Designing a Minibinder Against a DoxX Family Protein

The target is a DoxX family protein from Veronia. The binding site lies near the C-terminal end of the sequence shown, a largely helical surface with a nonpolar middle and charged residues toward either end.

Target sequence: MIDRINVLITLPRTIIVYWAGFWLLNGLDKFLNRTQIGVFTWHGKDRKEQFGNYFANCNFPEHWITPLLHGIGIWEIFISIPLWLAAWFHNKNEFTFTKWYSFGMTMGAITFVLFSMGDVILGDRAELLEHGTYLILVCVSYQYLKVKDWA

The starting binder has 73 residues: EEEEEEELEEEEEEQEEFLEFILGIALFLLEDAKNNPDKSVNPQQIKVLEVIAEIAKKKLAVLRKKRKERKKE

Computed backbone of the complex, before any changes:
Amino acid sequence: MIDRINVLITLPRTIIVYWAGFWLLNGLDKFLNRTQIGVFTWHGKDRKEQFGNYFANCNFPEHWITPLLHGIGIWEIFISIPLWLAAWFHNKNEFTFTKWYSFGMTMGAITFVLFSMGDVILGDRAELLEHGTYLILVCVSYQYLKVKDWA
Amino acid sequence: EEEEEEELEEEEEEQEEFLEFILGIALFLLEDAKNNPDKSVNPQQIKVLEVIAEIAKKKLAVLRKKRKERKKE
Repeated sequence: MIDRINVLITLPRTIIVYWAGFWLLNGLDKFLNRTQIGVFTWHGKDRKEQFGNYFANCNFPEHWITPLLHGIGIWEIFISIPLWLAAWFHNKNEFTFTKWYSFGMTMGAITFVLFSMGDVILGDRAELLEHGTYLILVCVSYQYLKVKDWA
Repeated sequence: EEEEEEELEEEEEEQEEFLEFILGIALFLLEDAKNNPDKSVNPQQIKVLEVIAEIAKKKLAVLRKKRKERKKE
């Protein structure tokens, strides 16, 4: 009886919202880190020093750091959109849910692969470990929803 | 019936391939961390990857044993 009342708050939907929020907030952070919004400060992570070191080590022009970070942020926000749609349509329209979920999670996985390749090139082994771990988590999350519902 | 059994075999093969992929990534990351030490790496993340690899190995062993037994009939 209680499980029928709790249809809106489910583990599958929670997983989808986690990834949708992950991409949205990390994308927004590329623009809002250290920014004061009224009395609130979006602290986040200032990546200027990190990318400054990357570009210095690889002899890349420093003026590309900010455009690159902003581009990554826009891409991350873009990925979040299909995942928010998937969260909305989950348990409401299986066809529409499957399309948005598959697209958003696939783009997320591809993004972590690209980040990992960048980590190797830039020589950041701690980030490689982190992005590779997130790749595993994205894949496990996707398989969990797919395998559970497939007969 | 037979159709249901065939679908279960297909799912187990897909699961095996998936677990092999996950294990491959986990082992790659663990090897890379070992060969390229970085003090900023959280030791708990290494332990998480080790647990992931161990679980994947265990599940693969079960699936491979089931498939091997089915081939013997």

Its first helix lays F18, I22, I25 and L29 along the target from Q143 to L128, and D32 forms a salt bridge with target R125. A loop and a second helix complete the interface. All structures and outcomes here are computed by comparing modelled complexes, and none is measured. Each design modifies the template, the best binder so far.

Predicted binding after E11D and L29E is weaker. Position 11 makes no lasting contact in either form. In the first helix, E29 meets target L128, L129 and G132 as leucine did, but a carboxylate is probably costly to bury in this nonpolar patch.

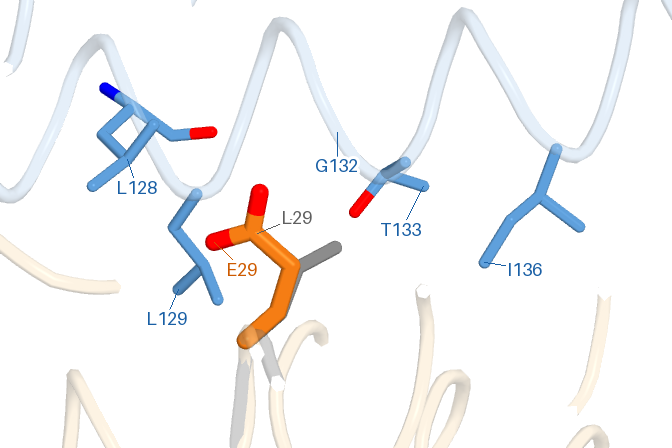
L29E near target L128, L129 and G132, with the old side chain gray, the new one orange and target residues blue. Dashes in these pictures mark polar contacts in a single prediction; the discussion ignores those that don't recur across predictions.

The F21Q, Q45W form is predicted to perform worse than the template. Position 21 loses a faint contact with target C139. In the second helix, tryptophan still covers target L129 and E130 but lacks glutamine's hydrogen bonds to T133 and the L129 backbone. Binder V41 also leaves L129, perhaps crowded by the larger ring.

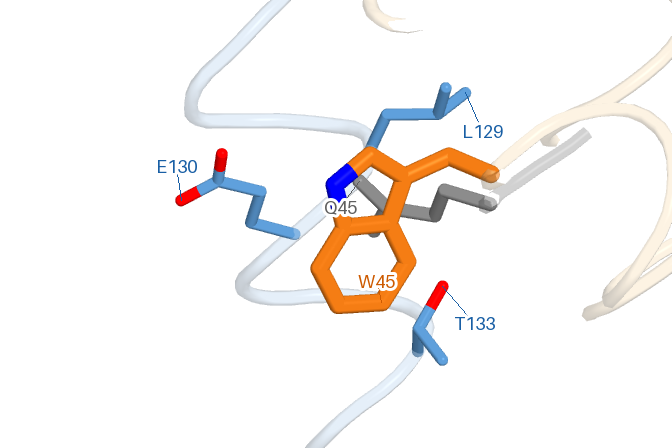
Q45W beside target L129, E130 and T133.

When A26M and L49H enter the binder, predicted affinity falls. M26 reaches target I136 more fully than alanine, and H49 adds a hydrogen bond to target T133. However, binder I52 loses I136 and Q45 loses its backbone bond, so the new contacts may simply displace existing ones.

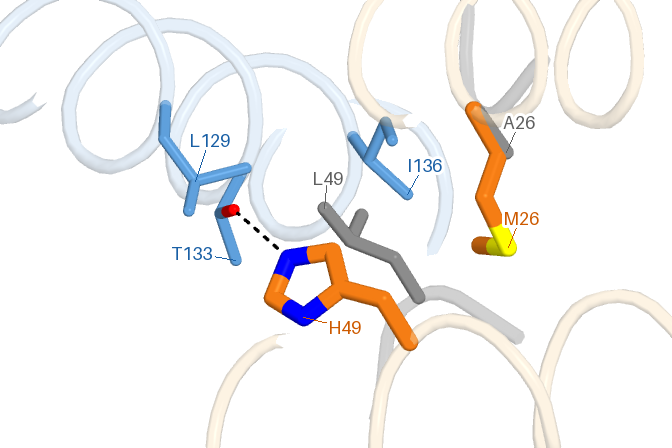
L49H and A26M with target L129, T133 and I136.

In the N36Y, V48L variant, the binder's modelled hold is stronger. Loop residue 36 still rests against target R125, now with an aromatic ring, a good general partner for arginine's flat, charged group. L48 grazes target T133, which valine did not steadily reach. Either could contribute, and this design becomes the template.

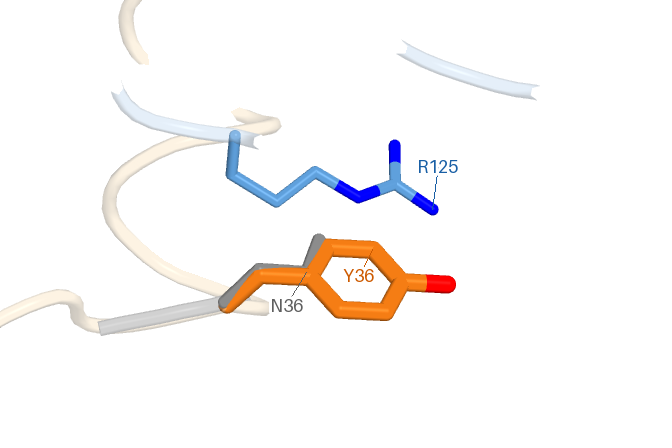
N36Y beside target R125.

The next design carries E11D and L29K and is predicted to be a far looser binder than the template. The model finds no reliable bound arrangement. Since E11D lies outside the interface, the likelier cause is a charged lysine where leucine fitted against target L128, L129 and G132.

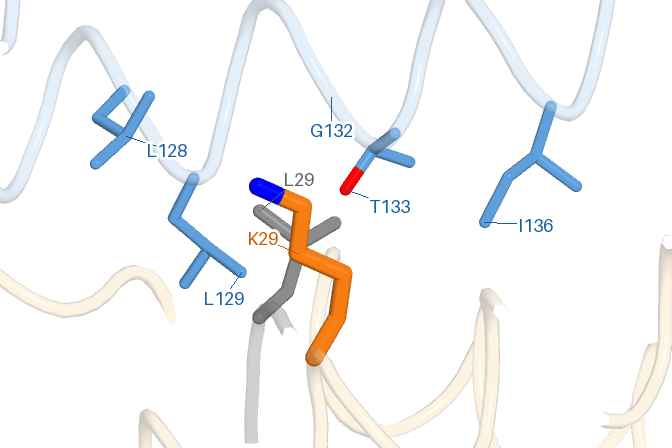
L29K with target L128, L129, G132, T133 and I136.

For the E14R, S40I variant, predicted affinity declines. Arginine removes the template's salt bridge from E14 to target K146. In the loop, I40 takes up target L129 and Y36 gains a hydrogen bond to R125, but V41 loses A126 and L129. Either the charge reversal or the rearranged loop could be responsible.

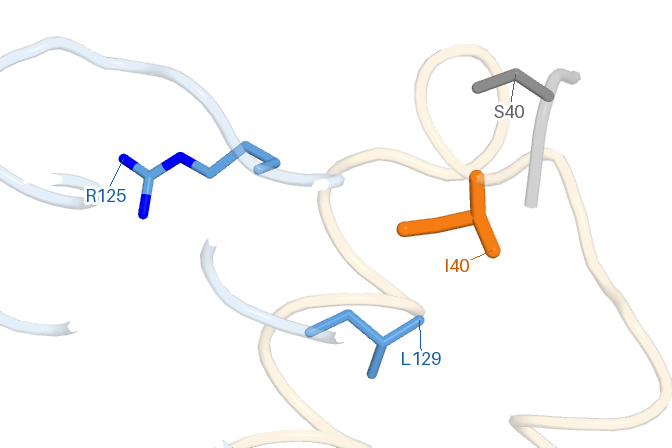
S40I near target R125 and L129, with the old binder laid onto the new pose.

Predicted binding after L29I and D38K is far weaker. Lysine might seem a better neighbor for target D124 than the like-charged D38, yet no dependable complex emerges. Isoleucine branches close to the backbone and may fit poorly over target G132, although the two effects cannot be separated.

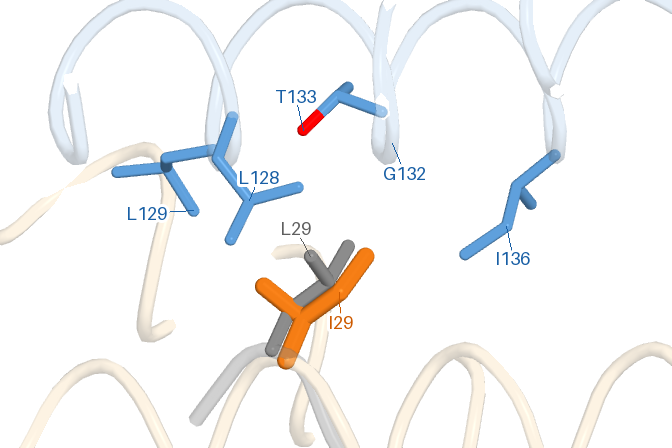
L29I near target L128, L129 and G132.

The E14L, D32V form is expected to perform far worse than the template. Its placement on the target becomes uncertain. Nonpolar side chains replace the acids that paired with target K146 and R125, plausibly removing charges that help align the first helix.

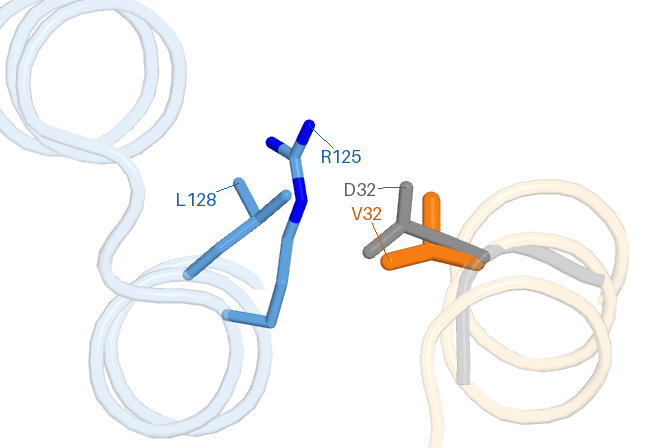
D32V near target R125 and L128.

With Y36N and D38E in the binder, predicted affinity falls. The longer E38 lies against target R125 and A126 and hydrogen-bonds to their backbone, though it remains near D124. N36 still touches R125, but the loss of the aromatic ring appears to outweigh any gain.

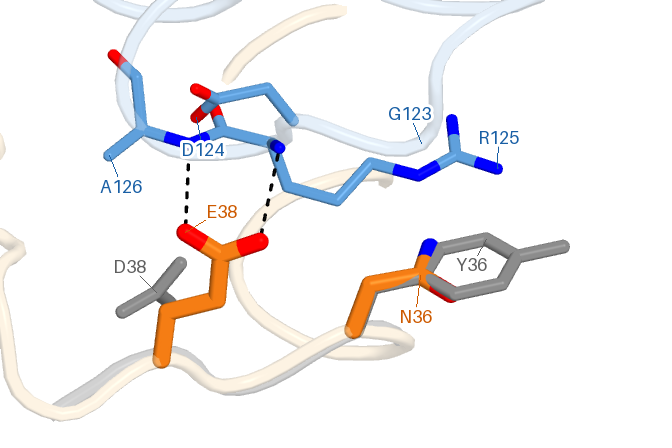
D38E and Y36N with target G123, D124, R125 and A126.

In the F18M, Y36W variant, the modelled hold is weaker. Methionine keeps target C139 and Q143 but misses V140, while binder F21 and I22 engage C139 and I22 leaves I136. Tryptophan retains the R125 contact. The contacts alone do not settle which substitution is costly.

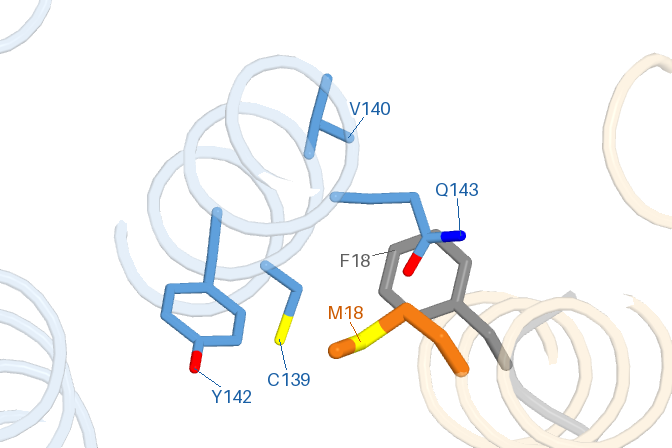
F18M with target C139, V140, Y142 and Q143.

The design with I25L and L49N is predicted to bind more tightly than the template. L25 keeps target L135 and I136, and leucine generally suits a helix better than isoleucine. N49 trades contact with target L129 for a hydrogen bond to T133, while Q45 gives up its bonds to T133 and the L129 backbone. H49 also bonded to T133, so that bond alone does not ensure a gain; asparagine's smaller size may help. Both substitutions pass into the template, with neither credited alone.

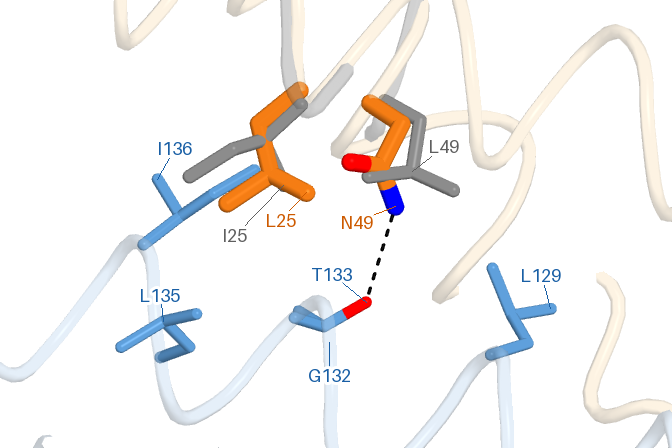
I25L and L49N with target L129, G132, T133, L135 and I136.

For the E14S, K39A variant, predicted affinity holds about steady, and the template is kept. Loop position 39 has no lasting contact either way. Serine gives up the salt bridge to target K146, which therefore seems dispensable. That points toward D32V in the earlier E14L, D32V result.

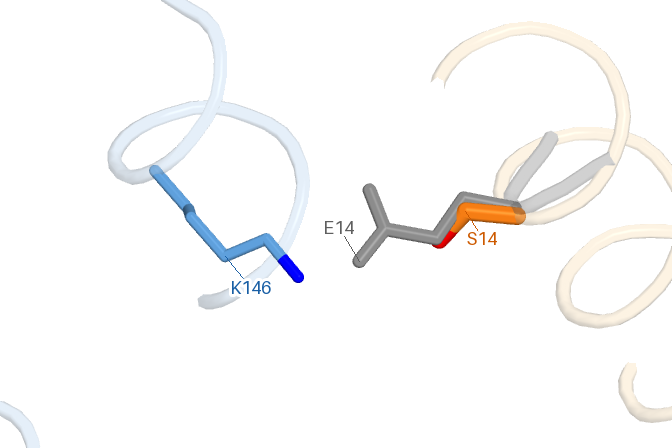
E14S near target K146.

Predicted binding after E14Y and L29I is far weaker. Y14 exchanges the K146 salt bridge for contact and a hydrogen bond with target Q143, while I29 touches L129 and G132 just as leucine does. These contacts do not explain so large a drop, but its recurrence with L29I suggests that shape matters at position 29.

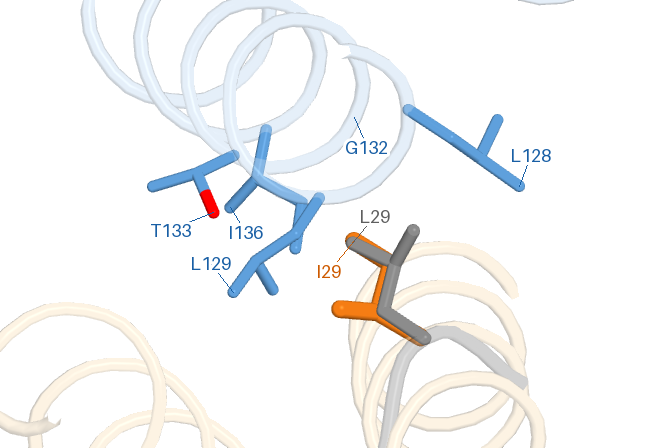
L29I with target L128, L129, G132, T133 and I136.

The Q45L, I46V form is predicted to perform on a par with the template, which stays. L45 covers target L129 and E130 as glutamine did, and in this template Q45 has no hydrogen bonds to the target to lose. The shorter V46 only brushes L129, and V41 leaves it, at little apparent cost.

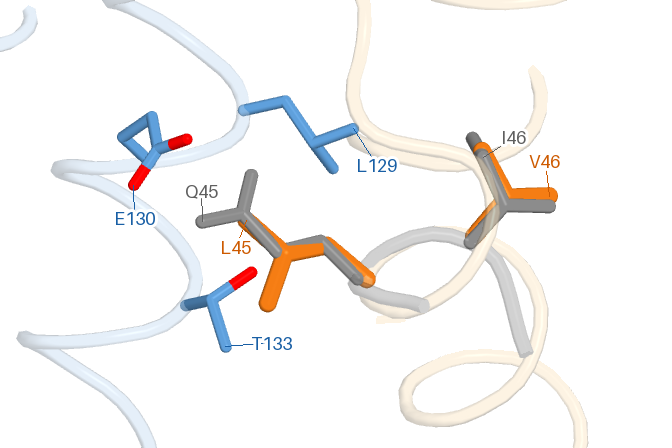
Q45L and I46V with target L129, E130 and T133.

When K34A and D38E are introduced, predicted affinity roughly holds, and neither is kept. Position 34 lies outside the interface. D38 already bonds to the backbone of target A126; E38 also reaches that of R125, but V41 loses L129. This tolerance suggests that losing tyrosine caused the decline with Y36N and D38E.

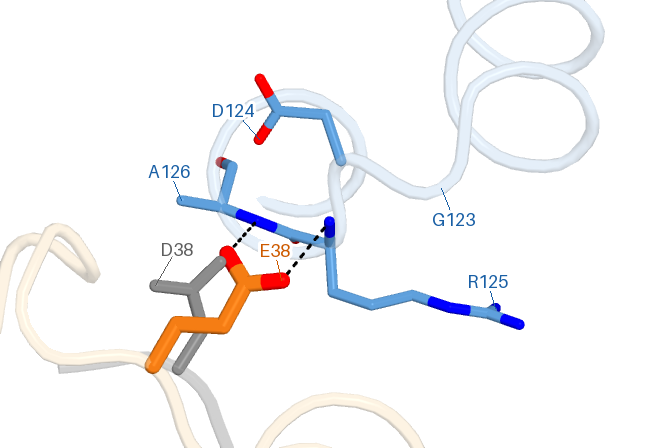
D38E with target G123, D124, R125 and A126.

In the F18M, D38E variant, the modelled hold is essentially unchanged, so the template stands. E38 repeats its backbone bonds. M18 again misses target V140, perhaps offset by F21 settling against L135 and C139. This makes Y36W the likelier cause of the F18M, Y36W decline, though the templates differ.

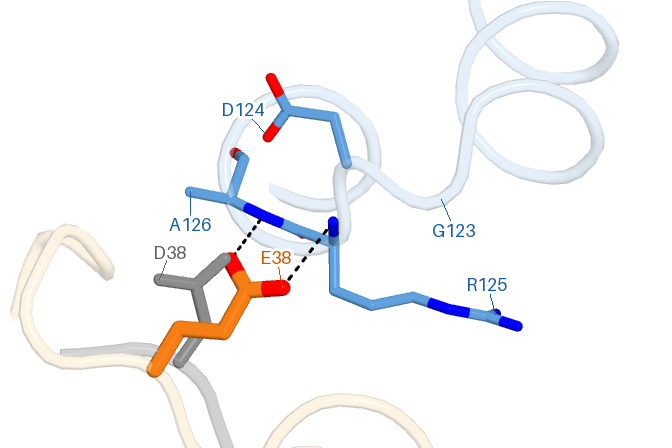
D38E beside target D124, R125 and A126.

The design with S40Q and I52L is predicted to bind about as tightly as the template and is not adopted. Q40, like serine, only skims target A126. L52 takes isoleucine's place against target I136, which seems to accept either shape.

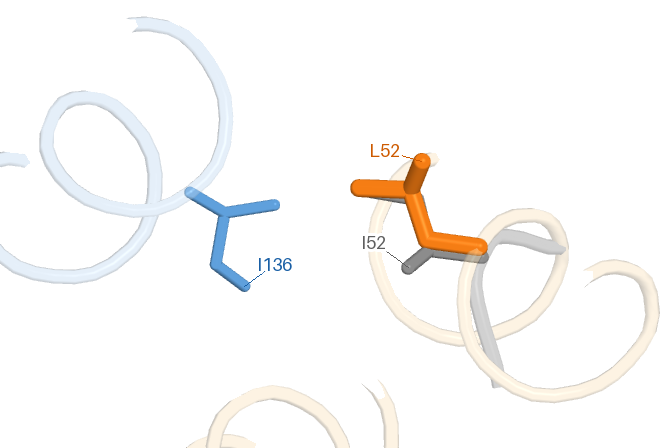
I52L beside target I136.

The best design overall carries I25L, N36Y, V48L and L49N. It has a confidently modelled interface and is predicted to bind far better than the starting binder.

Final sequence: EEEEEEELEEEEEEQEEFLEFILGLALFLLEDAKNYPDKSVNPQQIKLNEVIAEIAKKKLAVLRKKRKERKKE

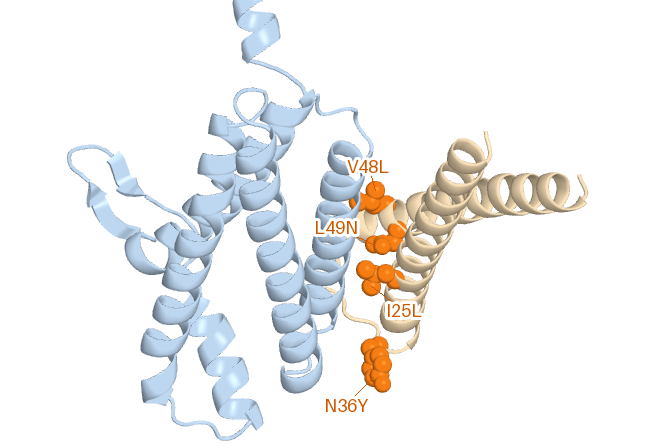
The final complex, with the target pale blue, the binder pale orange and side chains that differ from the start as orange spheres.

The predictions favor a nonpolar stripe at binder positions 18, 22, 25 and 29, covering the target from V140 to L129. Leucine at 29 appears most critical, since every design placing a charge or isoleucine there fares worse. At target R125, they favor an acid at binder position 32 and tyrosine at 36, over asparagine or tryptophan. On the second helix, they favor a small hydrogen-bonding residue at 49 facing target T133, leucine at 48, and aliphatic side chains at 46 and 52 against L129 and I136, with the caution that N49 and L48 each arrived alongside another substitution.

There is predicted latitude for serine at 14, methionine at 18, glutamate at 38 and leucine at 45. Bulky replacements at 26, 40, 45 and 49 that accompany the loss of neighboring contacts are best avoided, as is reversing the charge at 14 or 38, though these too were tested only in pairs.